# Designing a binder for phosphoglycerate mutase GpmB from Calidithermus

Target sequence: MAPRFLYLIRHGQYETANAPDERGGGLTELGKLQAQHTAERLRWLEVRCIHHSSLRRASQTARILARGFPGVPLRPSRLLWETIPVIPPGYEAQFGDRVPEGAEEQAAQAFERYFKPAREPRLELIVAHGNLIRYFVCRALGLPPEAWLRMEMHHCGISQVVVLPDGRPHLIAHNDTGHLPYAIQTLS

Starting binder: MKIVRIINLDNLEDYQDVILDTEADLKAFMKSLSIRDPDDPDPRDRLIIVFDEDGNIIDVEVQLK

Backbone model:
């Protein structure tokens, strides 16, 4: 087995009003600019695959990134859709009826799917969402999964995890925004 | 507008739609989708159907692992 490097990227800023369908709204012009800065930041990496949520905002972000990686496969996945992966204690009233059926199982299955060692050293991008990426970071660190709400994740922020050959994940960085000018950094 | 439906051949209820707004986006997406990756952590045989905005099928491909 060999290490698998994962770059976890939150989609760019997007239109939250008047979503045209269940796939949600697309990127704003600011969101597209955020994704372009992210593509430039990642240009030197030997990316082997881009996995992404099939929600519109993540699909559009992934396609902007893919322009910098000709010949790299794209892999949409419903497992990477945004969810509320676990309700932290004391937040039941805030989230209780907003949690989709099977949300915790979806998030757990996504982690098990992607956070495993490789046959040869490889680096992959995962374009997903704020809640899910923070949950992945909690799982990677062995933290209680409900700690996800205690972290932040900017639009097009980058978190990096390496899965070692023995299957142990190590967090390299969380919510790196060094590629984004301050004026375009957004959380919502 | 085009819709690309990607269906897991092991479970036909396991599918997802990606919406492409331009012909250029569709062409680029289909090219990248068709590239094989033997160490993909999600290896599946897939049926890929392209619909126009009226729901007509305009392309069908099979992607074997």
């Amino acid at each position: 087995m060999a290490p698998r490097f994962l770059y976890l990227i939150r989609h760019g800023q997007y239109e939250t009003a008047n979503a045209p369908d269940e796939r949600g709204g697309g990127l704003t012009e600011l969101g597209k600019l955020q994704a372009q800065h992210t593509a430039e930041r990642l240009r030197w990496l030997e990316v082997r695959c881009i996995h992404h949520s099939s929600l519109r905002r993540a699909s559009q972000t992934a396609r902007i990134l893919a322009r910098g990686f000709p010949g790299v496969p794209l892999r949409p996945s419903r497992l990477l859709w945004e969810t509320i992966p676990v309700i932290p204690p004391g937040y039941e009233a805030q989230f209780g009826d907003r949690v989709p059926e099977g949300a915790e199982e979806q998030a757990a299955q996504a982690f098990e799917r992607y956070f495993k060692p490789a046959r040869e050293p490889r680096l992959e991008l995962i374009v997903a969402h704020g809640n899910l990426i923070r949950y992945f970071v909690c799982r990677a660190l062995g933290l209680p999964p409900e700690a996800w709400l205690r972290m932040e994740m900017h639009h097009c922020g980058i978190s990096q995890v390496v899965v070692l050959p023995d299957g142990r994940p190590h967090l390299i960085a969380h919510n790196d925004t060094g590629h984004l000018p301050y004026a375009i950094q957004t959380l919502s | 507008m085009k819709i690309v439906r990607i269906i897991n051949l092991d479970n036909l209820e396991d599918y997802q739609d990606v919406i492409l707004d331009t012909e250029a986006d569709l062409k680029a997406f289909m090219k990248s989708l068709s590239i094989r990756d033997p160490d993909d952590p999600d290896p599946r045989d897939r049926l890929i159907i392209v619909f126009d905005e009226d729901g007509n099928i305009i392309d069908v491909e099979v992607q074997l692992k």

All structures and binding outcomes here are computed predictions, not measurements.

## Step 1: I19A+D37A

Problem: Binder strand residue I19 rests against target R23 and R56, while loop residue D37 pairs with target R122. Is I19A+D37A a predicted gain, loss or neutral change?

Solution: A loss, so the starting binder remains the parent sequence. No reliable pose emerges. Alanine removes both packing bulk and charge, and either could matter.

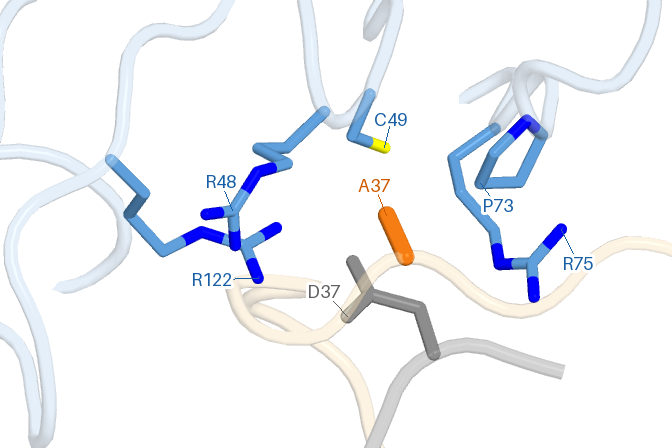
D37A overlaid on the parent's pose near target R75 and R122, with the old side chain gray, the new one orange and target residues blue. Each close-up shows one of several predicted models, with close polar atoms joined by dashes; a bond that most other predictions lack is treated as absent in the text.

## Step 2: F29I+P38D

Problem: Binder helix residue F29 contacts target R63, L74 and P76; loop residue P38 has no consistent partner. How does F29I+P38D alter the predicted interaction?

Solution: It is diminished, and the binder's placement becomes uncertain. Isoleucine may not replace the broad aromatic ring, or the loop may need proline's stiffness.

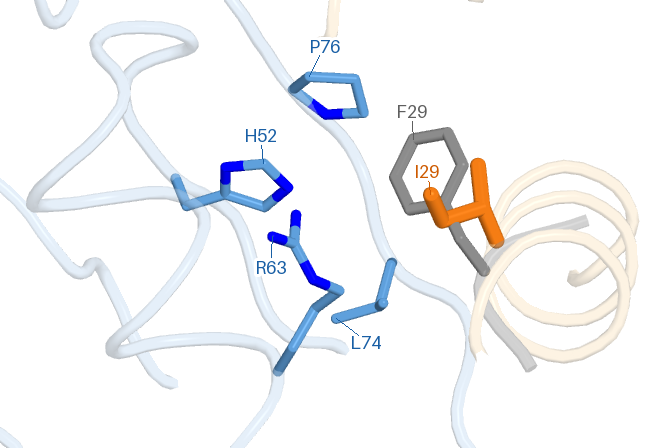
F29I overlaid near target R63, L74 and P76.

## Step 3: I19P+D37P+Q63V

Problem: Binder I19 and D37 engage target arginines, while strand residue Q63 grazes target R75. Is I19P+D37P+Q63V predicted to improve on the parent sequence?

Solution: No, a setback, without a dependable pose. Proline could disrupt the strand at 19 and cannot form a salt bridge at 37.

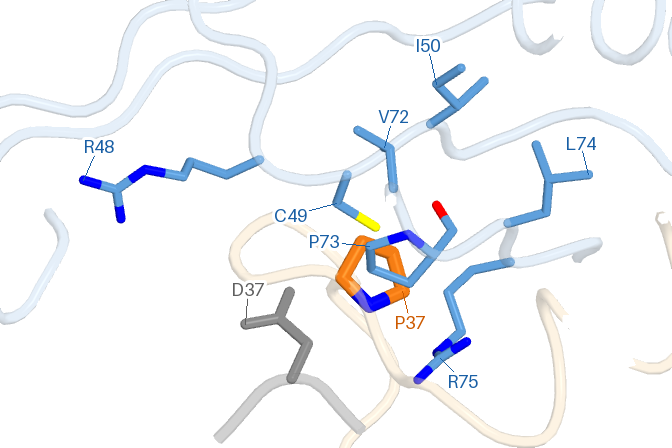
D37P overlaid near target R48, P73 and R75.

## Step 4: D25E+I35G+P41D

Problem: Binder helix residue D25 skims target R63 and R67. In the loop, I35 covers target G71, V72 and P73, and P41 meets target H51 and Y114. Is D25E+I35G+P41D a predicted gain, loss or neutral change?

Solution: A loss, with no clear docking position. Removing nonpolar side chains may loosen the loop, though no mutation is isolated.

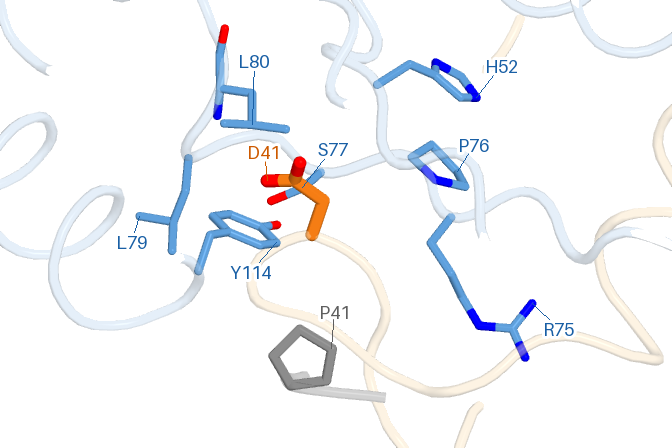
P41D overlaid near target R75 and Y114.

## Step 5: V18I+D37E

Problem: Binder strand residue V18 sits against target P76, and D37 pairs with target R122. How does V18I+D37E alter the modelled interaction?

Solution: It weakens, and the pose is unresolved. Both mutations preserve chemistry but add a carbon, suggesting that at least one site is sensitive to size.

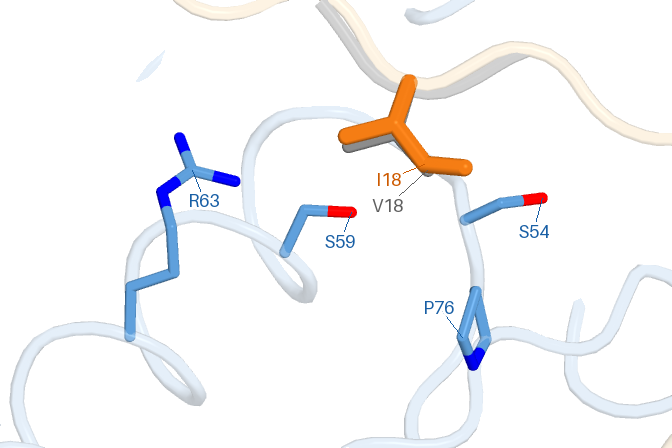
V18I overlaid near target R63 and P76.

## Step 6: I19Q+D37Y+D40M

Problem: Alongside binder I19 and D37, loop residue D40 also engages an arginine, pairing with target R75. Is I19Q+D37Y+D40M a predicted improvement?

Solution: No, it fares worse and finds no convincing pose. Giving up acids plausibly costs attraction to this arginine-rich surface. The parent sequence is still the starting binder.

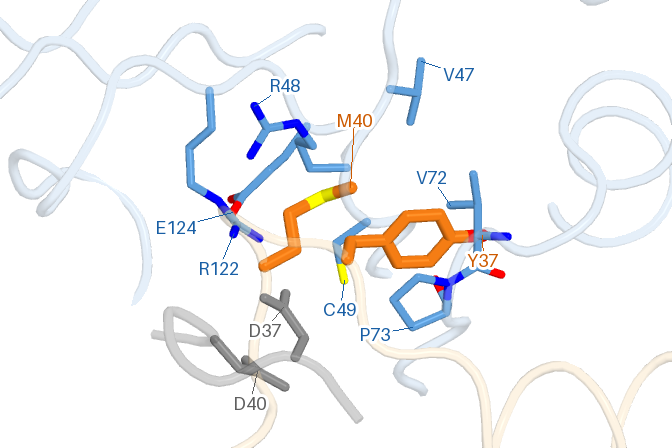
D37Y and D40M overlaid near target R48, P73 and R122.

## Step 7: S32A

Problem: Binder helix residue S32 lies against target L74, and their backbones share a hydrogen bond. Is S32A a predicted gain, loss or neutral change?

Solution: A large gain, giving a new parent sequence. A32 keeps the same contacts, so these do not explain it. Alanine favors helices and may suit the neighboring leucine better than a hydroxyl does.

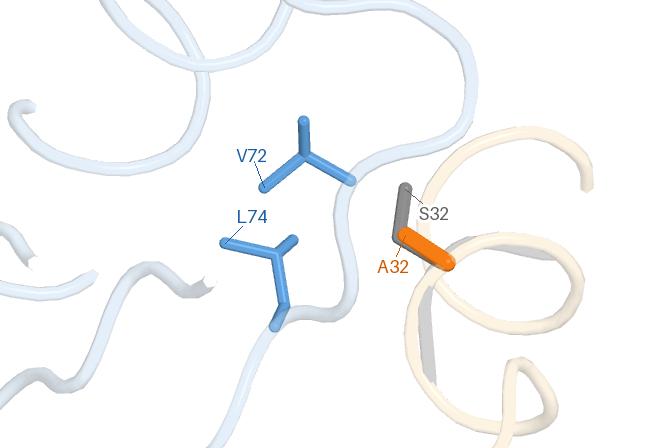
S32A beside target V72 and L74.

## Step 8: D17E+I19K+L20A

Problem: On the binder strand, D17 pairs with target R23, I19 touches target R23 and R63, and L20 leans on target R63. How does D17E+I19K+L20A alter the predicted interaction?

Solution: It is greatly diminished, leaving no trustworthy pose. Lysine brings positive charge toward arginines while alanine removes packing, and both may contribute.

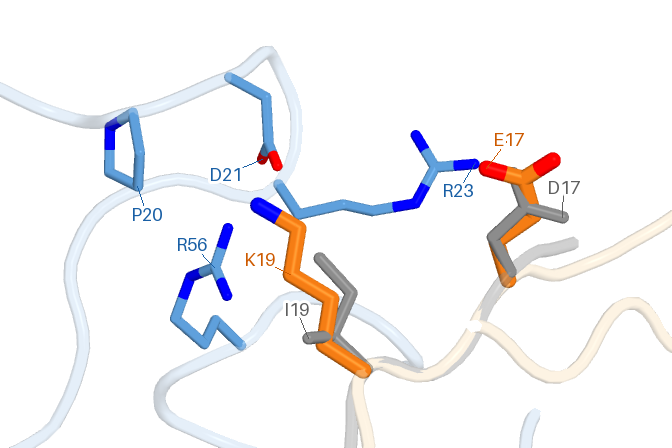
I19K and D17E overlaid near target R23 and R56.

## Step 9: R46T

Problem: Binder strand residue R46 sits near the similarly charged target R75. Is R46T predicted to improve on the parent sequence?

Solution: No, it is roughly equal and is not kept. T46 only brushes target R75, and the pose shifts: binder D14 gains target S54, while binder I6 and Q16 leave target P76. These changes may offset any relief from repulsion.

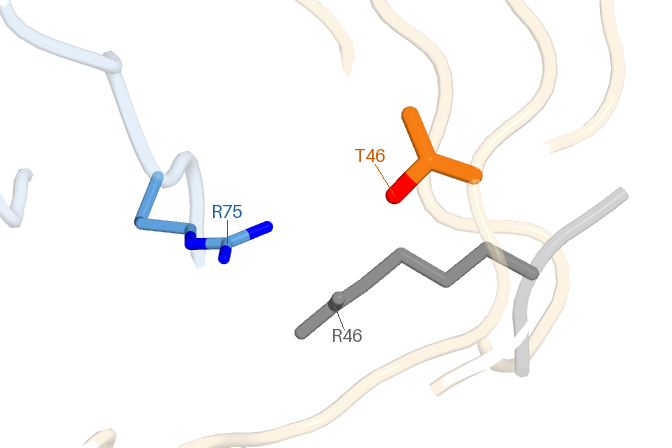
R46T beside target R75.

## Step 10: I6S+Y15F+I35V

Problem: Binder strand residue I6 touches target P76, Y15's backbone bonds to target R78, and I35 covers target G71 through P73. Is I6S+Y15F+I35V a predicted gain, loss or neutral change?

Solution: A large loss, with uncertain placement. Shrinking the isoleucines probably weakens nonpolar packing, although Y15F cannot be excluded.

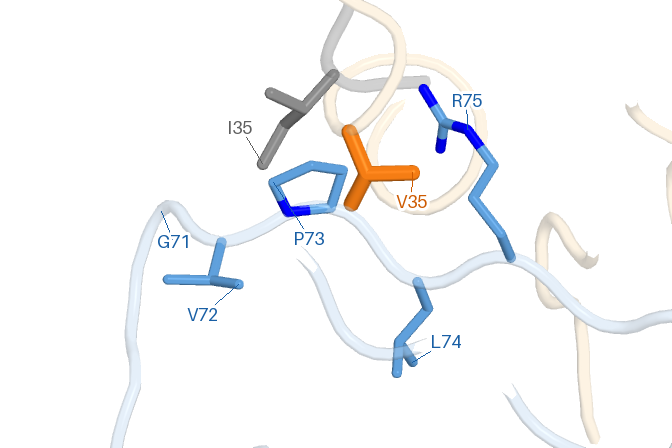
I35V overlaid near target G71, V72 and P73.

## Step 11: Y15T+Q16D+D25E

Problem: Binder Y15 bonds to target R78, neighboring Q16 contacts target S54 and P76 through R78, and D25 grazes target R67. How does Y15T+Q16D+D25E alter the predicted interaction?

Solution: It is greatly enhanced, and this becomes the parent sequence. D16 forms salt bridges with target R23 and R78 and hydrogen-bonds to target S54. E25 reaches target R63, T15 barely meets target R78, and binder D17 loses its salt bridge.

Better charge pairing is the likely reason, but the credit cannot be divided. D25E also appears in the unsuccessful step 4, so it guarantees nothing.

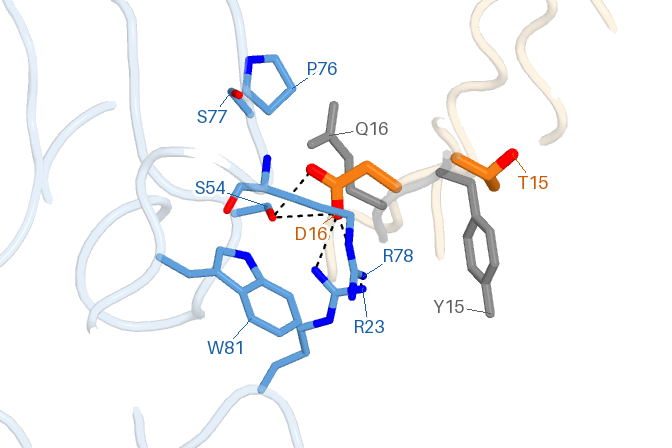
Q16D and Y15T near target R23, S54 and R78.

## Step 12: D37K+R46G

Problem: Binder D37 pairs with target R122, and R46 now rests against target R75. Is D37K+R46G a predicted improvement?

Solution: No, a major setback. K37 contacts target P73 without the salt bridge, G46 has no stable partner, and binder I35 loses target G71 and V72. Charge reversal near R122 is a plausible cause, though glycine may also destabilize the strand.

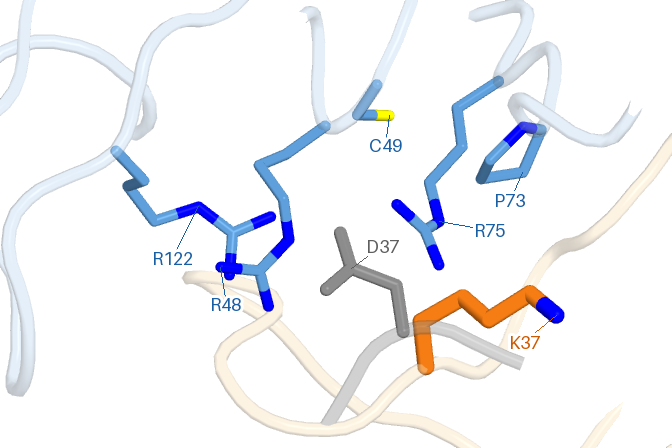
D37K near target P73 and R122.

## Step 13: R46D

Problem: Binder R46 still lies against the positively charged target R75. Is R46D a predicted gain, loss or neutral change?

Solution: Neutral, so the parent sequence stays. D46 makes no lasting contact, and binder F29 loses target R63. An added acid apparently offers little unless it reaches a partner.

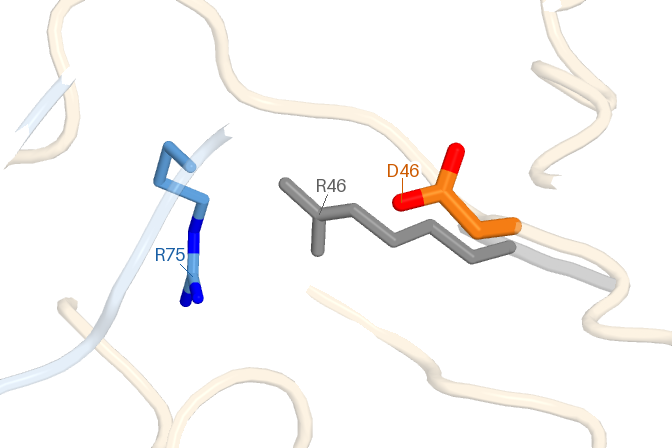
R46D with target R75.

## Step 14: L20I+R44Y

Problem: Binder L20 leans on target R63, and loop residue R44 lies near the like charge of target R113. How does L20I+R44Y alter the modelled interaction?

Solution: It is enhanced, and both mutations carry forward. I20 keeps target R63, while Y44 skims target P76 and R113. Binder D14 and D21 gain salt bridges with target R113 and R56 respectively, while binder D40 loses its own. Reduced repulsion may help, as may isoleucine's preference for strands.

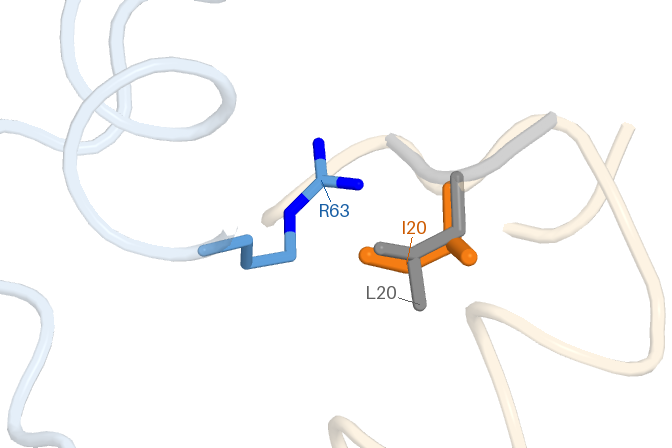
L20I beside target R63.

## Step 15: I6T+D16E+I20A

Problem: Binder I6 touches target P76, D16 engages target R23, S54 and R78, and I20 meets target R63. Is I6T+D16E+I20A predicted to improve on the parent sequence?

Solution: No, it is far worse. T6 and A20 lose their contacts, and E16 keeps target S54 and R78 but not the R23 salt bridge. Lost packing and a misplaced carboxylate could both contribute.

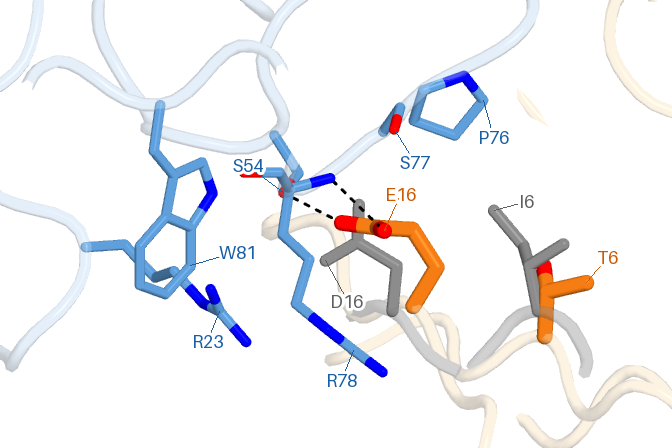
D16E and I6T near target R23, P76 and R78.

## Step 16: E25W+F29M

Problem: Binder E25 pairs with target R63, while F29 lies against target R63 and L74. Is E25W+F29M a predicted gain, loss or neutral change?

Solution: A large loss, with no settled pose. Target R63 presumably misses the acid, the phenyl ring or both.

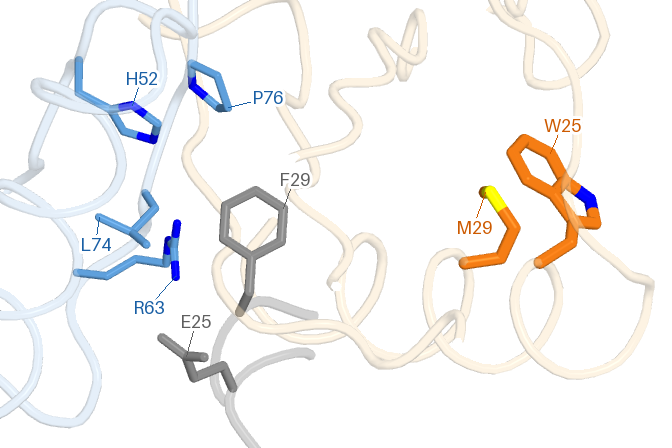
F29M and E25W overlaid near target R63 and L74.

## Step 17: I6V+D16N+A32I

Problem: Binder I6 meets target P76, D16 pairs with target R23, and A32 sits against target L74. How does I6V+D16N+A32I alter the predicted interaction?

Solution: It is sharply diminished. The binder adopts a different pose in which none of these positions holds a contact. Asparagine lacks the charge, and isoleucine may crowd the backbone bond to target L74.

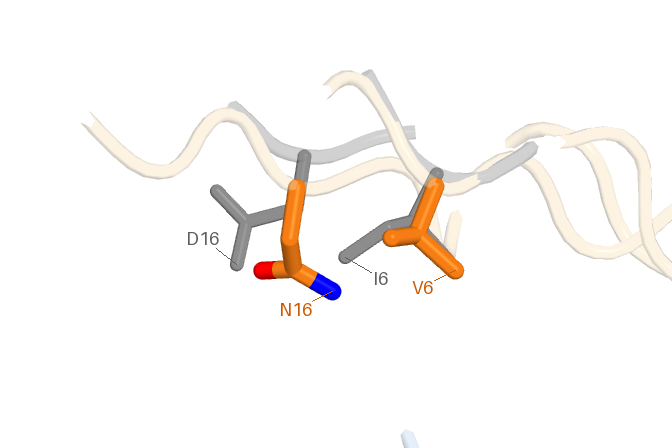
D16N and I6V, with the parent binder overlaid on the variant's pose.

## What this target wants

The best design comes from step 14 and carries Y15T+Q16D+L20I+D25E+S32A+R44Y. It is predicted to bind far better than the starting binder, with a confidently modelled interface.

Final binder: MKIVRIINLDNLEDTDDVIIDTEAELKAFMKALSIRDPDDPDPYDRLIIVFDEDGNIIDVEVQLK

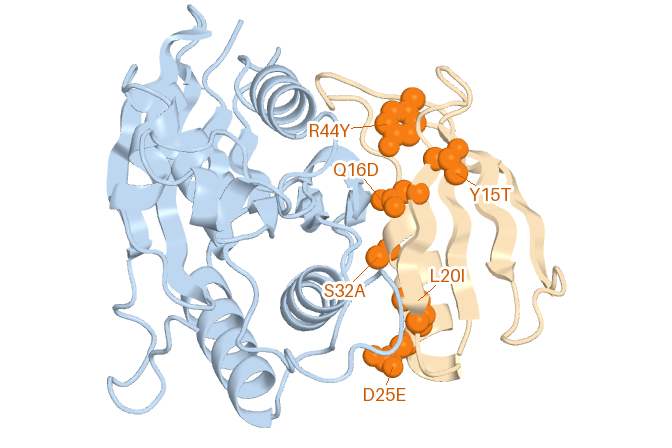
The final complex, with the target pale blue, the binder pale orange and mutated side chains as orange spheres.

The predictions favor acids placed within reach of target arginines: binder D16 at R23, E25 at R63 and D37 at R122, supported by D14 at R113 and D21 at R56. Every variant replacing D37 fares worse, though each carries other mutations.

They also favor nonpolar packing: binder I6 and V18 on target P76, I19 on target R23 and R56, I20 and F29 on target R63, and I35 on target G71 through P73. Small, helix-friendly alanine at binder position 32, beside target L74, is the only gain traced to a single mutation. Binder position 46 tolerates threonine or aspartate without benefit.

The predictions argue against shrinking the packing residues, removing the acids at 16, 25 or 37, and adding positive charge near target arginines. Even conservative swaps deserve caution, since reach and shape appear to matter alongside charge.